Reshaping a nanobody against the Prp protease

The target was the ribosomal processing cysteine protease Prp from Lachnospiraceae, possibly a single domain of it: MIRVTVLKDQNLYREFSCIGHAGFDEYGQDIVCAAVSMLVINTINSISSFTKDAISVSSNEEEGRIVCQLPESYSDGCKLLIDSMLLGIREVSEQYGPEFITLTIKEV

The starting binder was a 115-residue nanobody: QVQLQESGGGLVQPGGSLRLSCAASGSNFDLLDFGWYRQPPGKQREWVATIDDGGNTYYADSVKGRFAISRDNAKNTVYLQMNDLKPEDTAVYYCNAEDIHSSSWGQGTQVTVSS

The site was a face of strands bearing the target's basic R3, R65 and K106, along with T5, L7, E15, S17, I19, T102 and T104. Loops around it supplied M1, E63, P98 and E99. The nanobody laid CDR3 near R65 and reached K106 with CDR1 and CDR2, while its framework W47 rested against M1, P98 and E99. Numbering runs sequentially along each chain, without an antibody scheme.

All structures and shifts in binding described here were computed, and none was checked by experiment. Each candidate was built from the best design so far, the reference, and compared with it.

The first candidate combined D53→S in CDR2 with I100→S in CDR3. D53 had leaned on the target's K106, while I100 lay across L7, E15, F16 and S17 and hydrogen-bonded to R65 through its backbone. Put simply, the pair was predicted to make the binder stick less tightly. No reliable binding arrangement emerged. Two small serines probably left too much surface uncovered, though their effects could not be separated. The starting design remained the reference.

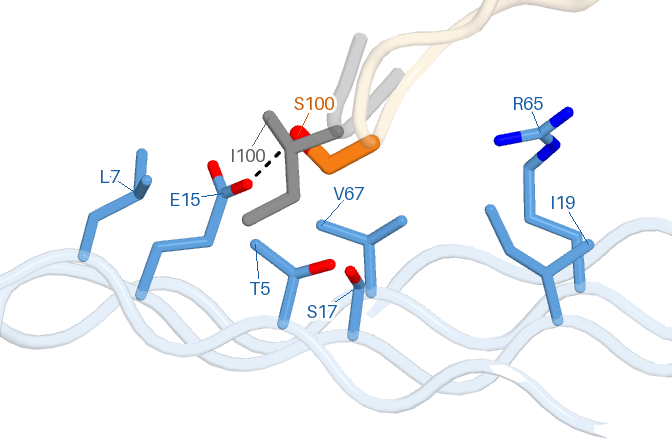
I100→S near the target's L7, E15, S17 and R65, with the old side chain in gray, the new one in orange and target residues in blue. Dashes in these pictures mark polar contacts in a single prediction; the description keeps to bonds found in a majority of the models.

Next came E98→D with I100→Q, both in CDR3. E98 had rested on the target's R3 and formed a salt bridge with R65, and I100 covered the patch around L7. Swapping these in gave a stronger predicted binder, which became the reference. The shorter D98 bridged both R3 and R65, while Q100 settled against T5 and kept the backbone bond to R65. The binder's Y58 gained contact with the target's T102, and its H101 with E15, although its D99 and S102 lost backbone bonds to R65. A carboxylate shared between arginines is an attractive explanation, but neither change was tested alone.

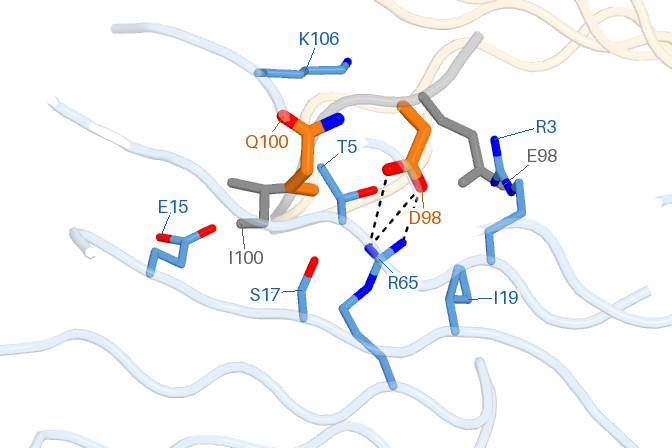
I100→Q and E98→D among the target's R3, T5, S17 and R65.

In CDR2, T50→D replaced a threonine that only grazed the target's M1 and R3. The complex was predicted to be much less stable, and the change was dropped. The candidate could not be placed on the target with confidence. Despite the nearby arginine, a carboxylate may have lost more by shedding water beside the methionine than it could recover.

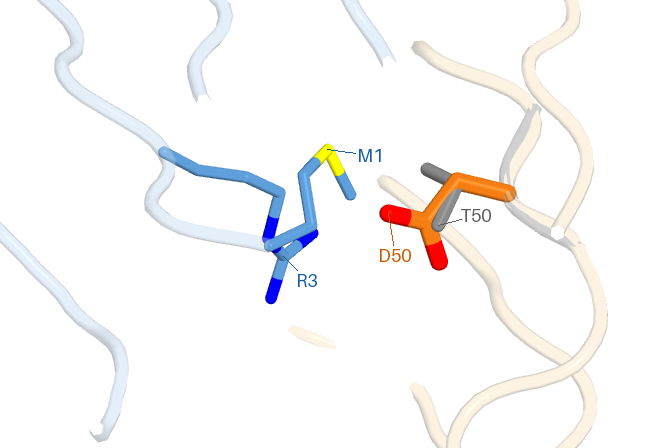
T50→D beside the target's M1 and R3.

S102→D and S103→W were then tried together in CDR3. The binder's S102 had just brushed the target's E63 and R65, whereas S103 hydrogen-bonded to R65 and, through its backbone, to E63. Relative to the reference, the pair greatly weakened the predicted association and was discarded. With no trustworthy model of the complex, either repulsion between the aspartate and E63 or crowding by the indole remained plausible.

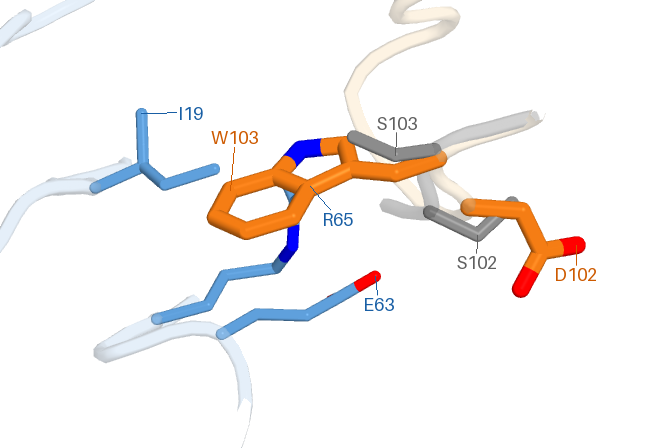
S103→W and S102→D near the target's I19, E63 and R65.

With D98→I, the binder exchanged the aspartate bridging the target's R3 and R65 for a branched hydrocarbon. Its predicted affinity fell steeply, so D98 stayed. No convincing complex was found, presumably because isoleucine offered the arginines neither a countercharge nor a hydrogen-bond acceptor.

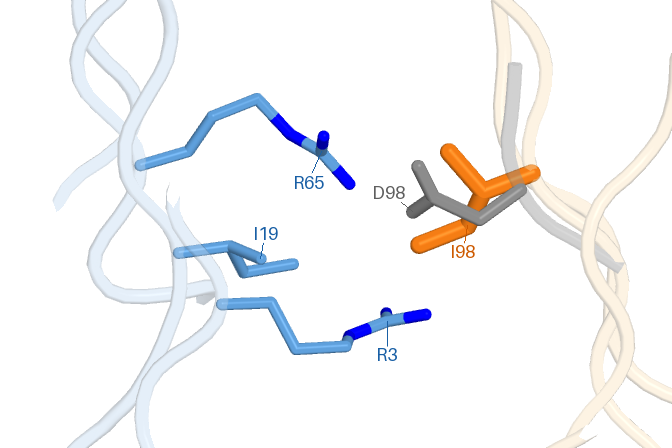
D98→I by the target's R3, I19 and R65.

S103→G removed the side chain from the serine that bonded to the target's E63 and R65. This left the binder's predicted hold far looser, and the reference stood. The binding geometry became uncertain. The lost hydroxyl was one possible cause, and another was the freedom glycine gives to a backbone that was itself making a contact.

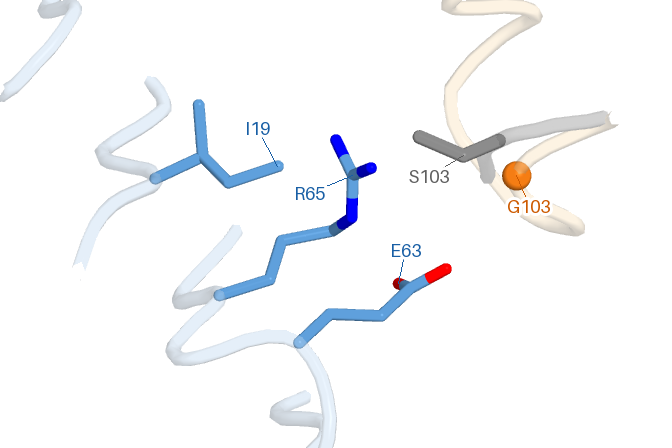
S103→G near the target's I19, E63 and R65.

Back in CDR2, D53→V altered an aspartate that, in this reference, both lay against the target's K106 and formed a salt bridge with it. The candidate was predicted to stick much less tightly and was set aside. V53 still touched the lysine but could not pair with its charge, which suggested that the salt bridge was the valuable part of the contact.

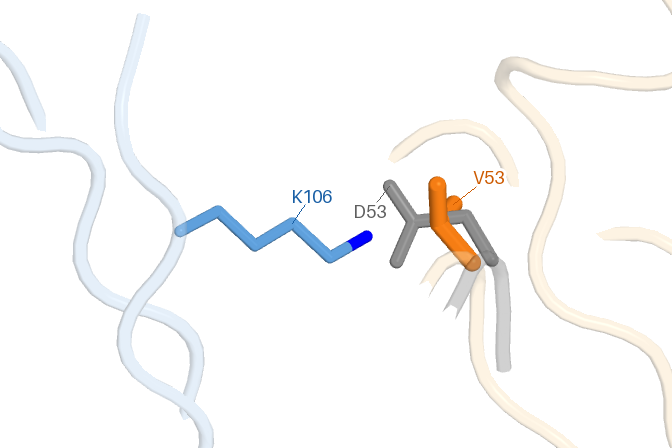
D53→V next to the target's K106.

T50→W put a large aromatic ring where the binder's threonine had scarcely reached the target's M1 and R3. The swap produced a stronger binder in the prediction and was carried forward. W50 packed against both residues, and the framework Y37 gained a hydrogen bond to R3. The indole probably filled unused space, offering a broad face that suits both a methionine and the long side chain of an arginine.

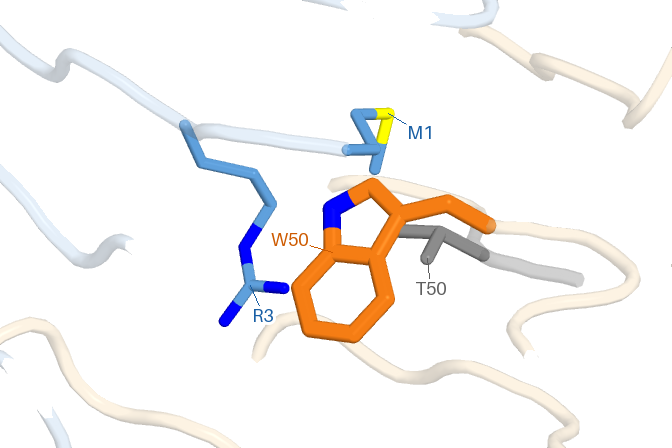
T50→W beside the target's M1 and R3.

S103→A took the hydroxyl from the serine bonded to the target's E63 and R65, leaving a methyl group. The complex was predicted to be about as stable as before, and the reference kept its serine. A103 preserved the backbone bond to E63 and lost the bond to R65. The hydroxyl thus appeared dispensable, and the glycine result more likely reflected flexibility or the missing beta carbon, although glycine was tested before W50 arrived.

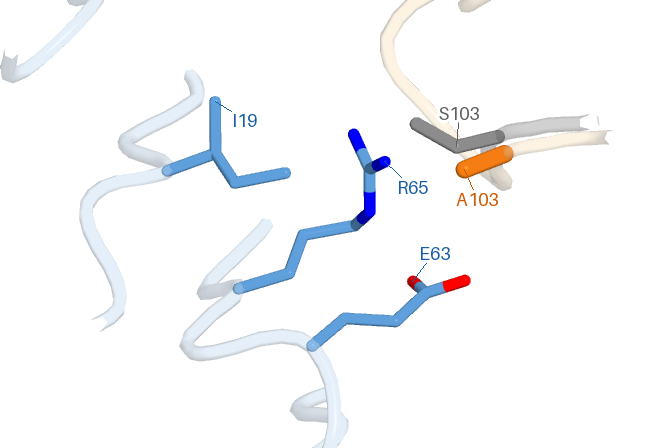
S103→A near the target's I19, E63 and R65.

H101→Y enlarged a CDR3 ring that had packed against the target's E15 and hydrogen-bonded to it, while its backbone bonded to R65. Compared with the reference, the change sharply weakened the modelled association and was not kept. No dependable placement resulted. Tyrosine is longer and carries its donor at the tip, so it may have been unable to reproduce the histidine's fit against E15.

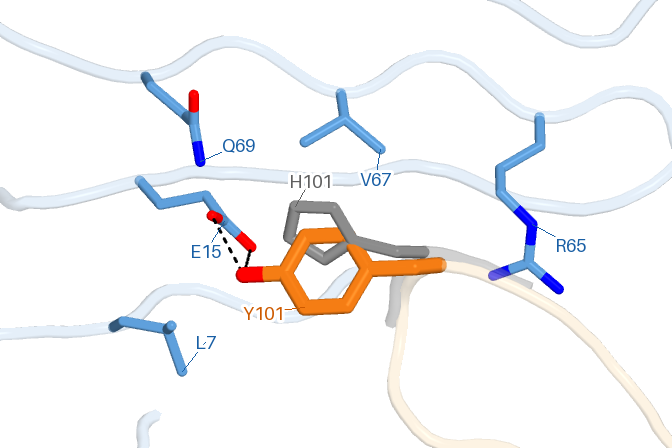
H101→Y among the target's L7, E15, R65 and Q69.

Through D52→T, CDR2 lost a negative charge at a position in only glancing contact with the target's T104. Predicted affinity rose, and this candidate became the reference. T52 touched T104 just as lightly, so the contacts did not explain the gain.

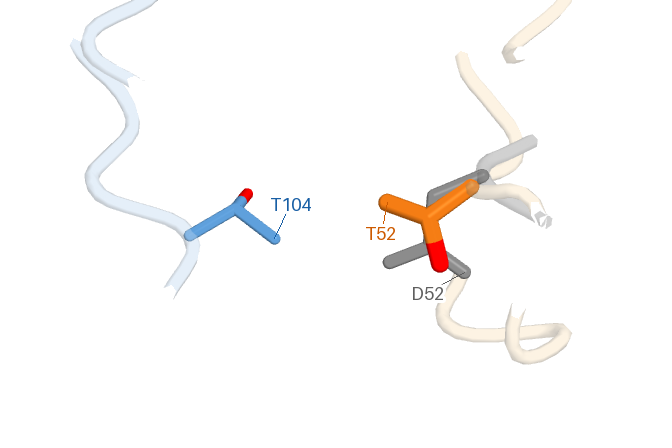
D52→T near the target's T104.

D98→Y placed a phenol where the binder's aspartate had paired with the target's R3 and R65. The computed hold became much looser, and D98 was retained. The candidate found no well-defined position on the target. Aromatic rings can stack on arginines, but together with the isoleucine result, this suggested that the spot needed a compact negative charge.

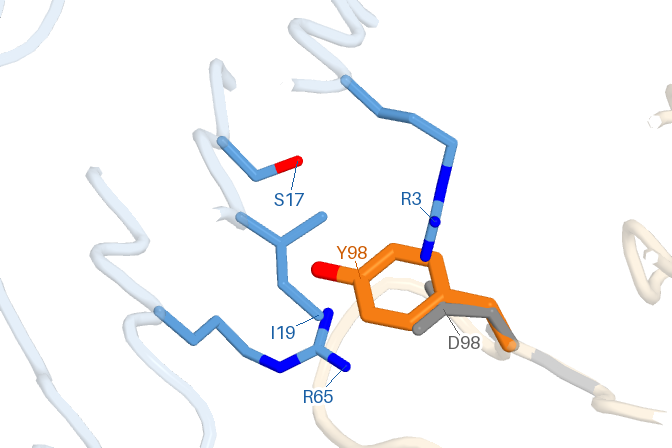
D98→Y among the target's R3, S17, I19 and R65.

W50→D replaced the indole lying against the target's M1 and R3 with a short acid. This was predicted to make the binder stick far less tightly, and the tryptophan stayed. As with the earlier aspartate here, the complex could not be modelled reliably. The change probably both gave up the packing and introduced a poorly accommodated charge.

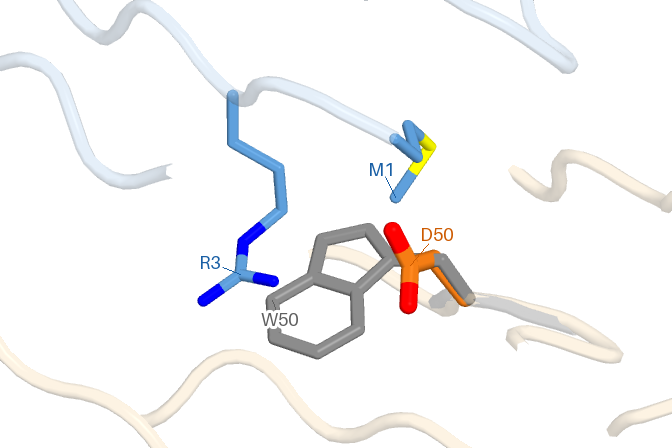
W50→D beside the target's M1 and R3.

Another candidate paired D33→W in CDR1 with S102→W in CDR3. D33 had formed a salt bridge with the target's K106, and the binder's S102 sat at the fringe of E63 and R65. The two tryptophans made for a much weaker predicted binder and were dropped. No credible arrangement was obtained, and the lost charge pair could not be disentangled from added bulk at either position.

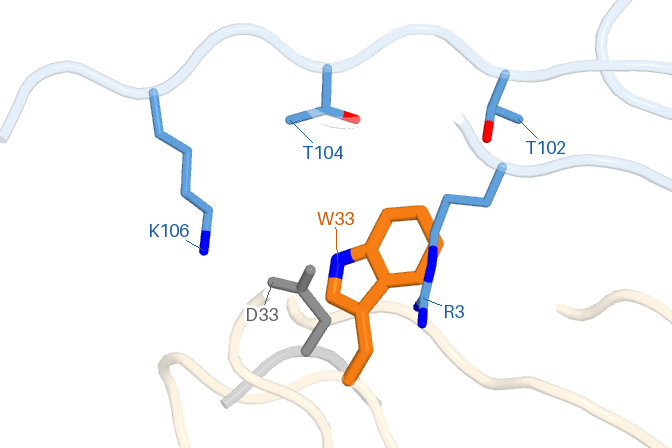
D33→W near the target's R3, T102, T104 and K106.

D33→P changed only that CDR1 aspartate, the partner of the target's K106. With it, the complex was expected to be far less stable, so the reference was unchanged. How this candidate would sit was unresolved. Both replacements at position 33 removed the acid, consistent with an important salt bridge, but proline could also have distorted the backbone.

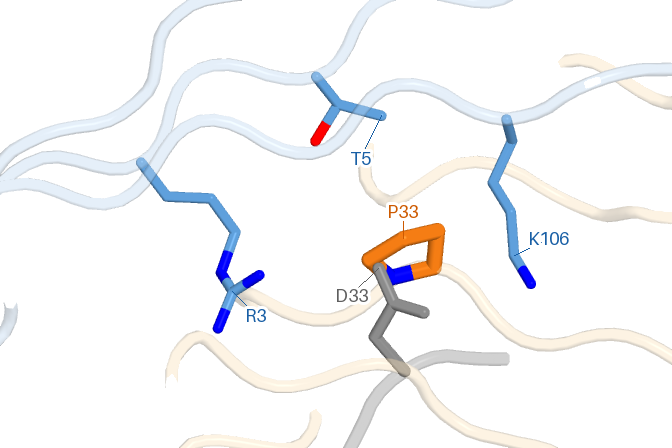
D33→P near the target's R3, T5 and K106.

S103→R brought a long, basic side chain to the binder position bonded to the target's E63 and R65. It greatly weakened the predicted association and was not adopted. The modelling gave no firm binding mode. Any attraction to E63 was perhaps outweighed by crowding and by repulsion from R65, in keeping with a position that had tolerated only serine and alanine.

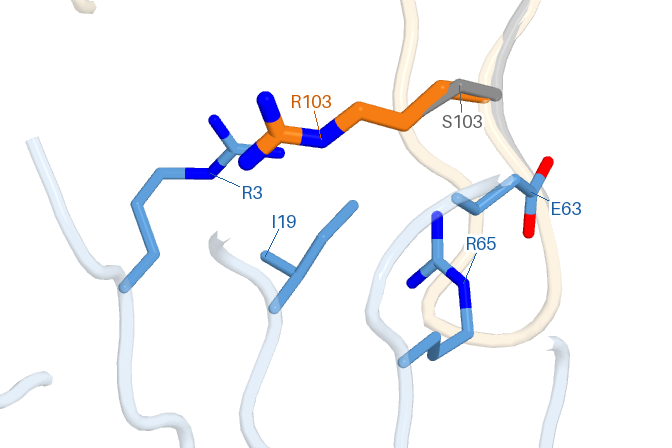
S103→R among the target's R3, I19, E63 and R65.

H101→K put a flexible cation in place of the histidine that packed on and bonded to the target's E15. The binder's predicted affinity fell, and H101 remained. K101 formed a salt bridge with E15 and kept the backbone bond to R65, but the packing against E15 was gone. The charge pair apparently did not repay the loss of a compact, well-seated ring.

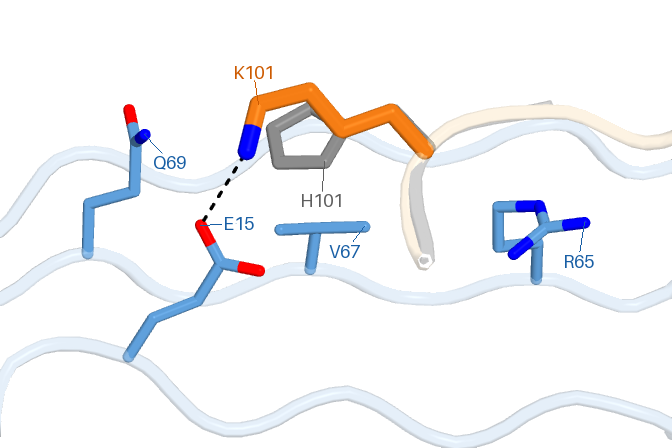
H101→K near the target's E15, R65, V67 and Q69.

W50→R exchanged the indole resting on the target's M1 and R3 for a guanidinium group. It left the predicted hold much looser than that of the reference, which was kept. No confident structure of the complex emerged. A positive charge beside R3 was likely unwelcome, and with aspartate also disfavored, the position seemed to prefer an uncharged side chain.

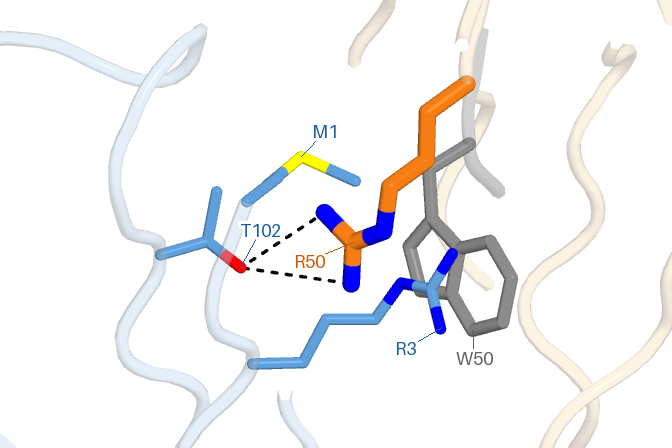
W50→R near the target's M1, R3 and T102.

The best design overall carried T50→W, D52→T, E98→D and I100→Q. It was predicted to bind far better than the starting nanobody, although confidence in its modelled interface was only moderate.

Its sequence was: QVQLQESGGGLVQPGGSLRLSCAASGSNFDLLDFGWYRQPPGKQREWVAWITDGGNTYYADSVKGRFAISRDNAKNTVYLQMNDLKPEDTAVYYCNADDQHSSSWGQGTQVTVSS

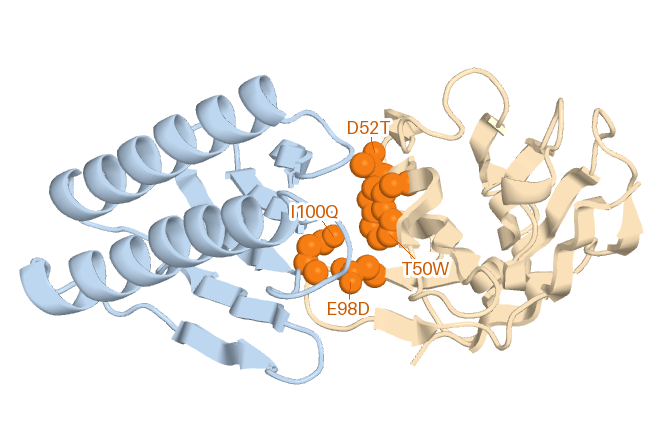
The whole final complex, with the target in pale blue, the binder in pale orange and the side chains that differ from the start as orange spheres.

Taken together, the predictions favored a binder that met this target's basic residues with well-placed acids: D98 between R3 and R65, and D33 and D53 at K106. They favored a large, neutral aromatic at binder position 50 against M1 and R3, with the framework's Y37, W47 and D61 and the CDR2 residue Y58 holding neighboring surface. In CDR3 they favored histidine at 101 against E15, serine or alanine at 103, and backbone bonds to R65 and E63. Glutamine at 100 was supported only in company with D98, and threonine was preferred to aspartate at 52 for no evident reason. The changes to avoid were replacing the salt-bridging acids with uncharged residues, putting either charge at 50, lengthening the side chain at 101, and placing glycine or a bulky residue at 103.